# Designing a minibinder against an ArsR-type protein

The target is an HTH arsR-type domain-containing protein from Gemmatimonadota.

Target sequence: MPNTHLVRAIEPAALARAADIIKLLGHAERLKIVEVLENNAATVTEIQDALDLPQAIVSQHLAKMRGCDIVAARRDGNHVYYRIVEPKVHHILNCIRHCDT

Starting binder sequence: GKLSKKEVKEIKKELEEILEDLYKYYEKVEKKGDKHKKEFAEFSIFLAYALLKVLDNYEDDDDDLSFVIKQLLKFLRNYRKKIKKQ

The predicted pose of the binder on its target:
Amino acid sequence: MPNTHLVRAIEPAALARAADIIKLLGHAERLKIVEVLENNAATVTEIQDALDLPQAIVSQHLAKMRGCDIVAARRDGNHVYYRIVEPKVHHILNCIRHCDT
Amino acid sequence: GKLSKKEVKEIKKELEEILEDLYKYYEKVEKKGDKHKKEFAEFSIFLAYALLKVLDNYEDDDDDLSFVIKQLLKFLRNYRKKIKKQ
């Protein structure tokens, strides 16, 4: 049974997690924030400037993504930097942008 | 959101058809021992199943979710075309 072999290779928890990430990224502002963070960690102010979004909006999205273990915050001096900690986010972004590669 | 109940049903059917072609391709590249193509096909199968799971609980109020679903579906459609040429 070929499908049984492949299904056993895909952990149900990993599949549920991927579906949750897709749903979380199903918000245009969160998707844009994740794109800013893809290459470098950033502060709230840096994300605001890159996306022209109000602080409250950026902070709210970051809090939601942090609560879902998509991003993590790190204090470095007087600044708090956010970075992506969920590798599946990178894979999903690649699929969205590189359809023909 | 932007996807109607009819559209969700049609996309789920299309994903099931894509999965059929992905499995055939996976078996082909596995026999040839092409690790890179095998891993990419495995990921694409995984992504198709994740989309089916997202669509199982799809709510009309998520306009942005429909955009992500459409982009990932576009990726899978293009991959399907590419593997059918091989």
């Amino acid at each position: 049974m070929p499908n049984t072999h492949l299904v056993r290779a895909i952990e149900p928890a990993a599949l549920a997690r991927a579906a949750d990430i897709i749903k979380l990224l199903g918000h245009a502002e969160r998707l844009k924030i994740v794109e800013v963070l893809e290459n470098n960690a950033a502060t709230v102010t840096e994300i605001q400037d890159a996306l022209d979004l109000p602080q409250a909006i950026v902070s709210q999205h970051l809090a939601k993504m942090r609560g879902c273990d998509i991003v993590a915050a790190r204090r470095d001096g007087n600044h708090v930097y956010y970075r992506i900690v969920e590798p599946k986010v990178h894979h999903i972004l690649n699929c969205i942008r590189h359809c023909d590669t | 959101g932007k996807l109607s109940k009819k559209e969700v049903k049609e996309i789920k059917k299309e994903l099931e058809e894509i999965l059929e072609d992905l499995y055939k391709y996976y078996e082909k590249v596995e026999k040839k021992g092409d690790k890179h193509k095998k891993e990419f096909a495995e990921f694409s199968i995984f992504l198709a199943y994740a989309l089916l799971k997202v669509l199982d609980n799809y709510e009309d109020d998520d306009d942005d979710l429909s955009f992500v679903i459409k982009q990932l579906l576009k990726f899978l459609r293009n991959y399907r075309k590419k593997i059918k040429k091989q």

All structures and binding effects here are computed estimates that only experiments could confirm.

## 1. What does F46->L do in the binder's second helix?

Predicted affinity is higher than for the starting binder, so L46 is carried forward. The phenylalanine lies against target I10, A14, A18 and K88. Leucine keeps I10 and A18, gives up the others and reaches L15, while binder A50 gains target A19. A smaller, branched side chain may fit this aliphatic patch more snugly than a rigid ring.

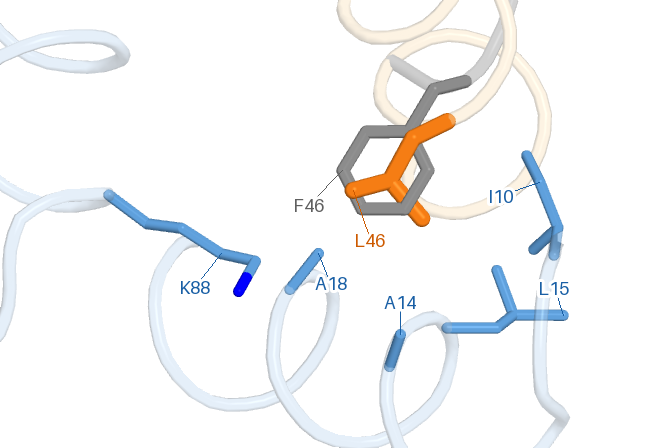
F46->L beside target I10, A14, L15, A18 and K88, with the old side chain gray, the new one orange and target residues blue. Each close-up shows one of several predicted models, with close polar atoms joined by dashes; the discussion ignores those that don't recur across predictions.

## 2. How does the binder fare with I45->L, V54->A and K74->G?

The modelled interface deteriorates sharply, and the substitutions are dropped. In the second helix, I45 rests on target V7, whereas leucine only grazes L6 and I10. Shortening V54 loses target A19 and I22, leaving K23. In the third helix, glycine gives up the lysine's contact with target C99 and may also loosen the helix. Lost nonpolar contact is a plausible cause, though no single substitution can be blamed.

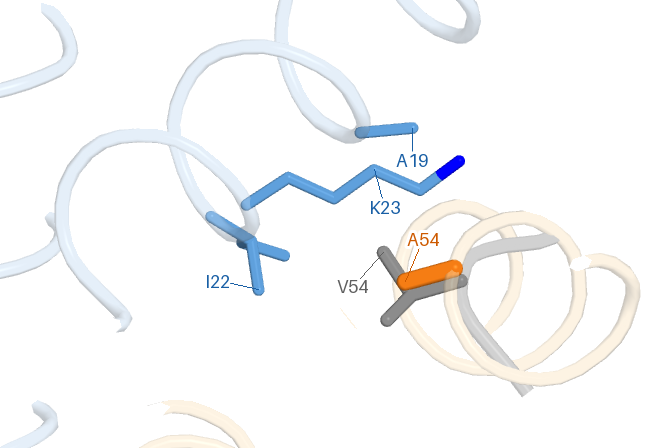
V54->A beside target A19, I22 and K23.

## 3. What follows from F43->S, L65->F and Q71->N in the binder?

This design scores far below the best design so far and is set aside. F43, in the second helix, covers target H91, I92 and C95, but small, polar serine retains only H91. In the third helix, F65 trades target I22 for K23 and loses the backbone hydrogen bond with G26. The shorter N71 touches target I96 and C99 but lacks glutamine's hydrogen bond to the I96 backbone. Binder L72 also loses target I92. Several of these losses could contribute.

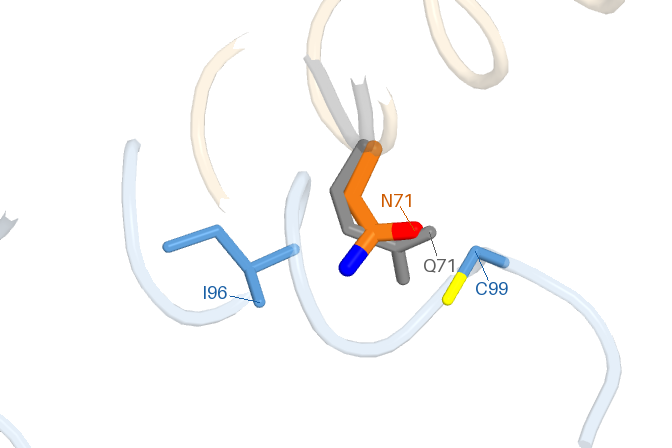
Q71->N beside target I96 and C99.

## 4. What is the effect of L51->A in the binder's second helix?

The substitution is expected to hurt, so leucine stays. L51 sits against target I22, which alanine scarcely reaches. Although binder L47 gains target I92, binder L72 loses I92, C95 and I96. This suggests that the bulk of L51 both covers I22 and helps hold the third helix in position.

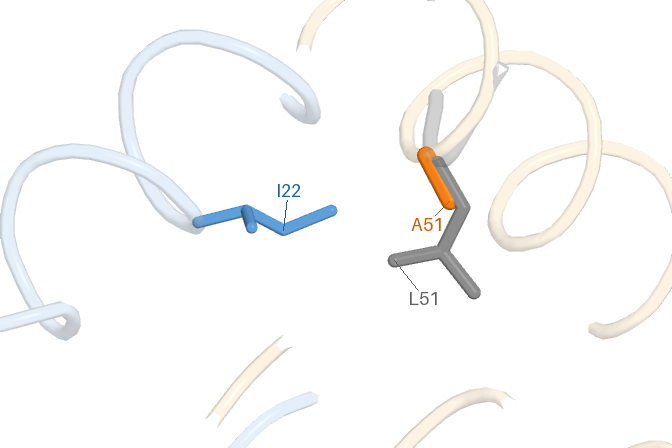
L51->A beside target I22.

## 5. How do Y49->M, D64->T and L65->K affect the binder?

Predicted affinity is about the same, and none is adopted. M49, in the second helix, keeps target L15 and swaps V7 for I10. Early in the third helix, T64 touches target G26, H27 and A28 but lacks aspartate's hydrogen bond to the A28 backbone. K65 stays against target G26, losing I22 and the backbone hydrogen bond. Those interactions appear dispensable in this combination, which cautions against blaming position 65 alone for design 3.

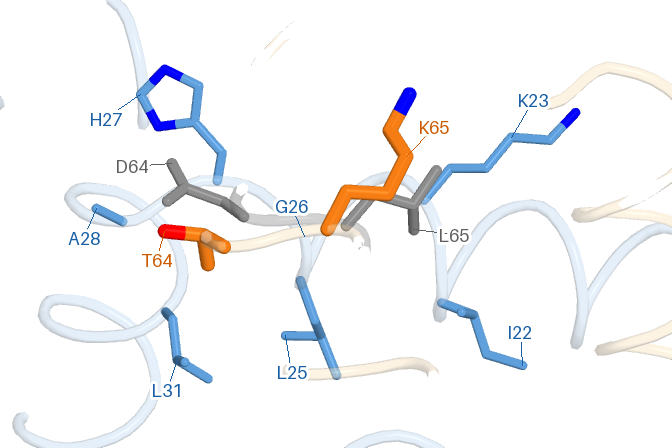
D64->T and L65->K near target I22, G26, H27 and A28.

## 6. What does Y26->F do in the binder's first helix?

The design scores level with the best design so far, which keeps its tyrosine. Y26 has no consistent contact with the target, while phenylalanine, the same ring without the hydroxyl, leans on target R8. That added contact with a target loop brings no evident benefit.

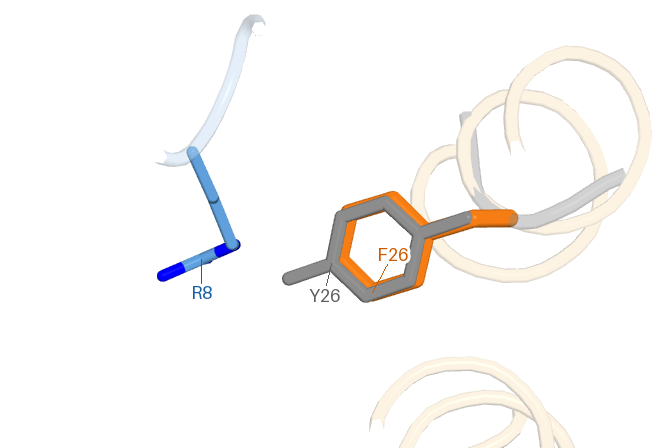
Y26->F beside target R8.

## 7. What follows from Q71->R, K74->R and F75->W in the binder's third helix?

The modelled interface improves, and all three substitutions join L46 in the best design so far. R71 preserves glutamine's contact and hydrogen bond with target I96 and extends to C99. R74 touches target C99, as lysine does, and adds a salt bridge with D100. W75 covers target C95 and C99 like the phenylalanine, but with a broader ring. Long side chains and a complementary charge seem to suit the target's C-terminal end, though the credit belongs to the group.

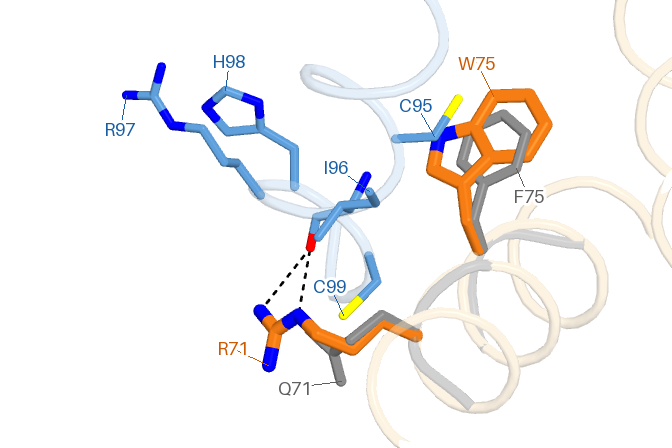
Q71->R and F75->W beside target C95, I96 and C99.

## 8. How does the binder fare with F67->W in its third helix?

The substitution is computed to be neutral and is not kept. Phenylalanine only brushes target L31, whereas tryptophan settles against L31 and I96. A larger ring suits these hydrophobic residues in principle, so the contacts do not explain the lack of gain.

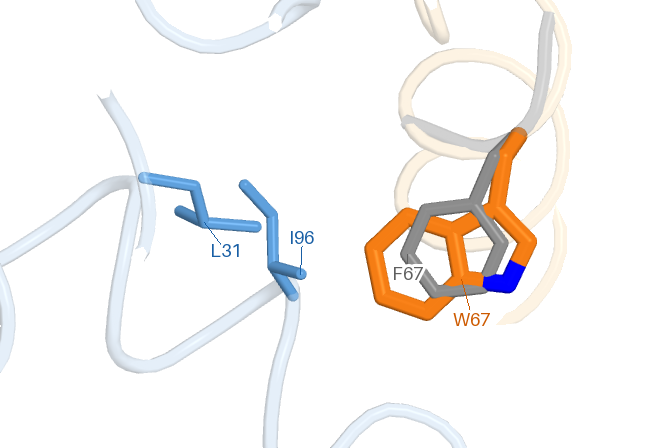
F67->W beside target L31 and I96.

## 9. What is the effect of D62->Y in the loop before the binder's third helix?

Predicted affinity hardly moves, so D62 remains. Aspartate skims target G26, and tyrosine skims G26 and H27, probably burying little of its ring. Elsewhere, binder Y49 gains target L6, while binder K82 loses its hydrogen bond to the backbone of target T101.

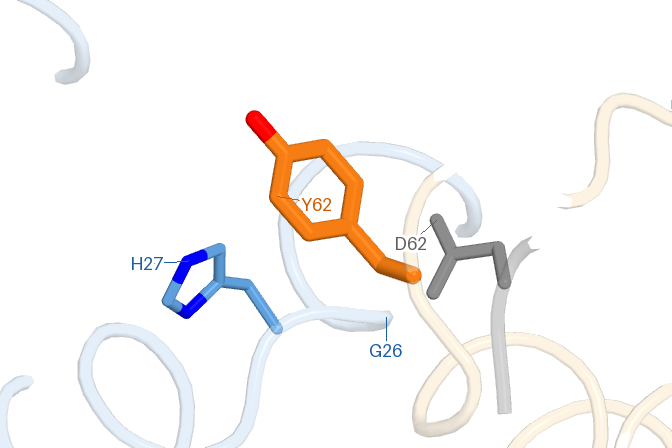
D62->Y near target G26 and H27.

## 10. How do L22->I, E27->D and Y49->N affect the binder?

The modelled interface is no better or worse, and the substitutions are left behind. In the first helix, position 22 stays clear of the target with either residue, and position 27 goes from no stable contact to a faint one with target N3 and L6. N49 touches target I10, as tyrosine does. Together with design 5, this suggests that position 49 needs no aromatic ring.

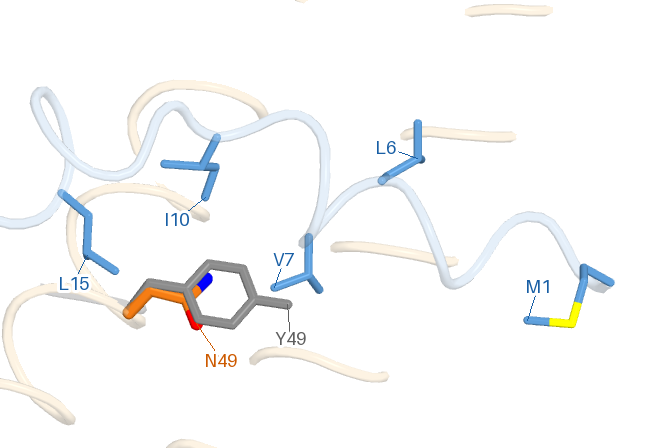
Y49->N near target L6, V7, I10 and L15.

## 11. What does L72->D do in the binder's third helix?

The substitution is computed to be highly unfavorable and is rejected. L72 nestles among target I22, I92, C95 and I96, a hydrophobic cluster joining separate target helices. With aspartate, the binder has no reliably predicted placement, so its new contacts cannot be read. Burying a short, charged side chain in that cluster would probably cost both nonpolar contact and the stabilizing water around the charge.

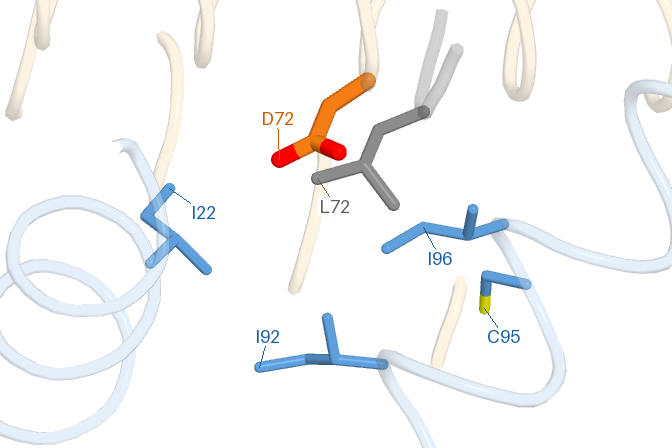
L72->D with target I22, I92, C95 and I96.

## 12. What is the effect of H36->K in the binder's second helix?

It is expected neither to help nor to hurt, and H36 is retained. Neither histidine nor lysine makes lasting contact with the target, so the added positive charge has no apparent partner there.

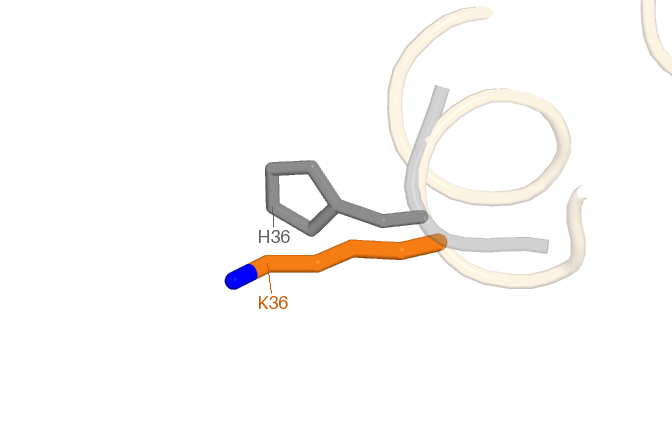
H36->K, with no target residue close enough to be drawn.

## 13. How does the binder fare with Y23->W, R74->Q and W75->Q?

Predicted affinity is much lower, and the design is discarded. In the first helix, W23 extends tyrosine's contact with target L6 to A9 and I10. In the third, Q74 loses the salt bridge with target D100 and scarcely meets C99, while Q75 keeps C95 but loses C99. The likely cost is the weakened hold on the target's C-terminal end, although W23 cannot be cleared.

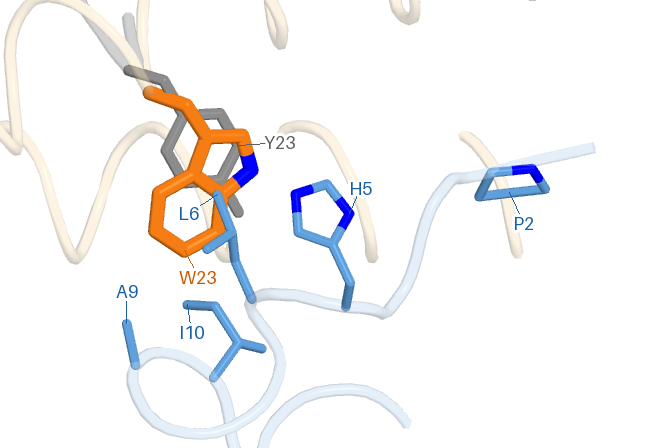
Y23->W near target L6, A9 and I10.

## 14. What follows from E30->G, L51->R and W75->M in the binder?

The design scores far below the best design so far and goes no further. The complex is too uncertain to assign new contacts. E30 has no regular target partner, but glycine could destabilize the first helix. Arginine brings a charge to where L51 meets hydrophobic target I22, and methionine removes the broad ring covering target C95 and C99. Design 4 makes position 51 a suspect without settling the matter.

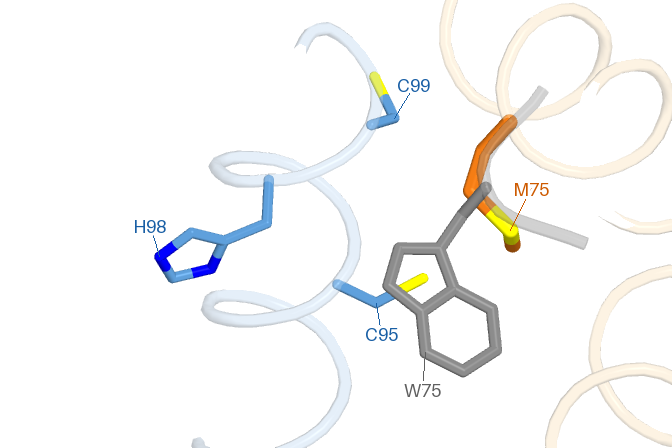
W75->M with target C95, H98 and C99.

## 15. How do L22->I, Y26->F and D63->E affect the binder?

Together they are computed to make little difference, and none is carried forward. Position 22 in the first helix and position 63 in the third remain off the interface, while either ring at 26 just brushes target R8. Binder Y23 loses target L6 at no evident cost, suggesting that this contact is peripheral.

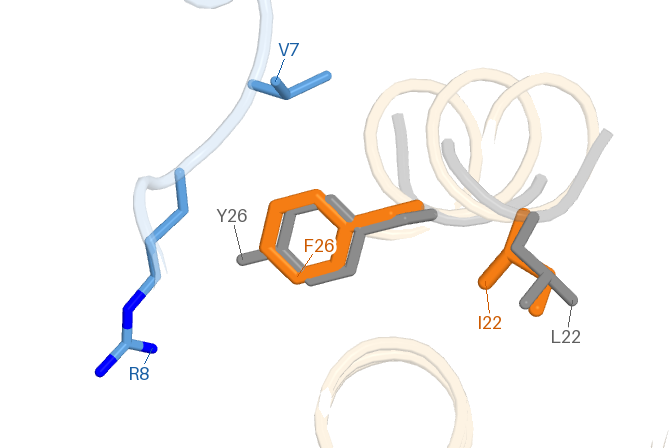
Y26->F and L22->I, with target V7 and R8.

## 16. What does E27->D do alone in the binder's first helix?

Predicted affinity is essentially unchanged, so E27 stays. Glutamate has no persistent target contact, and the shorter aspartate, with the same charge, only grazes target T4. As in design 10, this position seems to matter little.

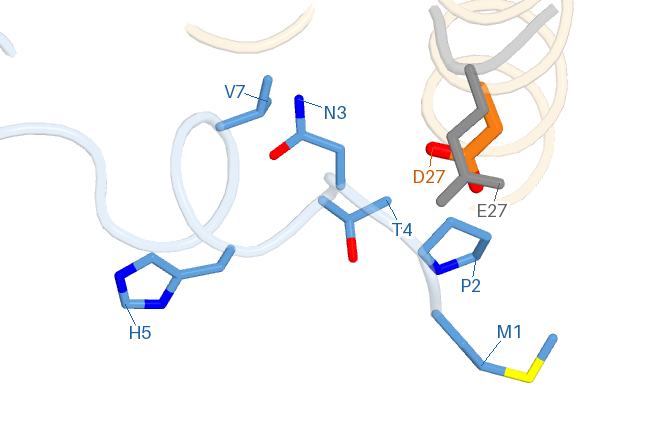
E27->D near target N3, T4 and H5.

## 17. How does the binder fare with E27->D, A50->E and K53->R?

The combination is expected to hurt badly and is dropped. D27 makes no firm target contact and is neutral alone, which points to the second helix. There A50 fits against target A18 and A19. Glutamate adds L15 and a hydrogen bond to the A19 backbone, but pushes a larger, charged group onto a nonpolar surface. K53 lies along target A16 and A19, whereas arginine only skims L15 and A16. Binder Y49 also loses target I10. Crowding at 50 could explain this, but R53 may share the blame.

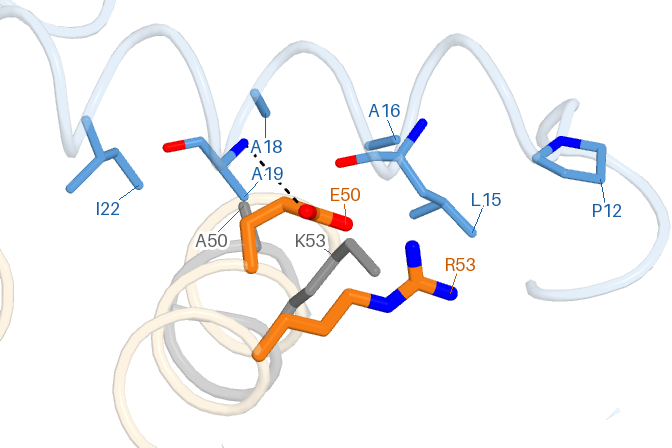
A50->E and K53->R beside target L15, A16, A18 and A19.

## 18. What is the effect of E42->R in the binder's second helix?

The design scores on a par with the best design so far and is not adopted. Glutamate lightly touches target R8, and arginine lightly touches A9 and I10, so the reversed charge seems to sit at the rim. Binder Y26 gains target A9, binder Y49 moves from target I10 to L6, and binder K82 loses its hydrogen bond to target T101.

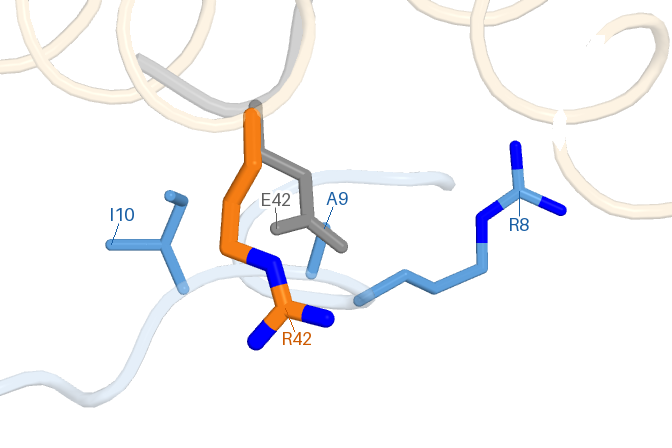
E42->R near target R8, A9 and I10.

## What this target wants from a binder

The best design overall is design 7, carrying F46->L, Q71->R, K74->R and F75->W. It scores far above the starting binder, and its interface is predicted with confidence.

Final binder sequence: GKLSKKEVKEIKKELEEILEDLYKYYEKVEKKGDKHKKEFAEFSILLAYALLKVLDNYEDDDDDLSFVIKRLLRWLRNYRKKIKKQ

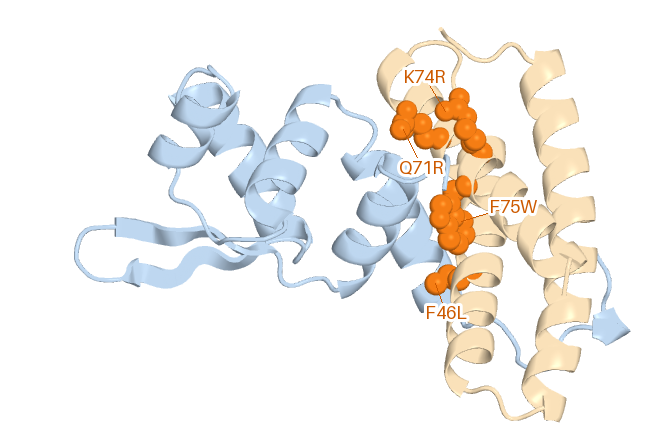
The final complex, with the target pale blue, the binder pale orange and side chains that differ from the start as orange spheres.

The predictions favor a hydrophobic center built from the binder's second and third helices. The clearest evidence comes from single substitutions: leucine is preferred to aspartate at 72, among target I22, I92, C95 and I96; to alanine at 51, against I22; and to phenylalanine at 46, beside L15 and A18. Combined substitutions suggest keeping a large hydrophobe at 43, a small residue at 50, and K53 and V54 over target A19.

At the target's C-terminal end, the predictions favor binder R71, R74 and W75 as a set, supplying a hydrogen bond to the I96 backbone, a salt bridge with D100 and aromatic cover for C95 and C99.

They argue against burying charge in the center, shrinking its hydrophobic side chains or loosening the hold on C99 and D100. Extra contacts at the rim, as at binder positions 26 and 67, bring no computed gain, and even a new hydrogen bond is unlikely to rescue a poorly fitting side chain.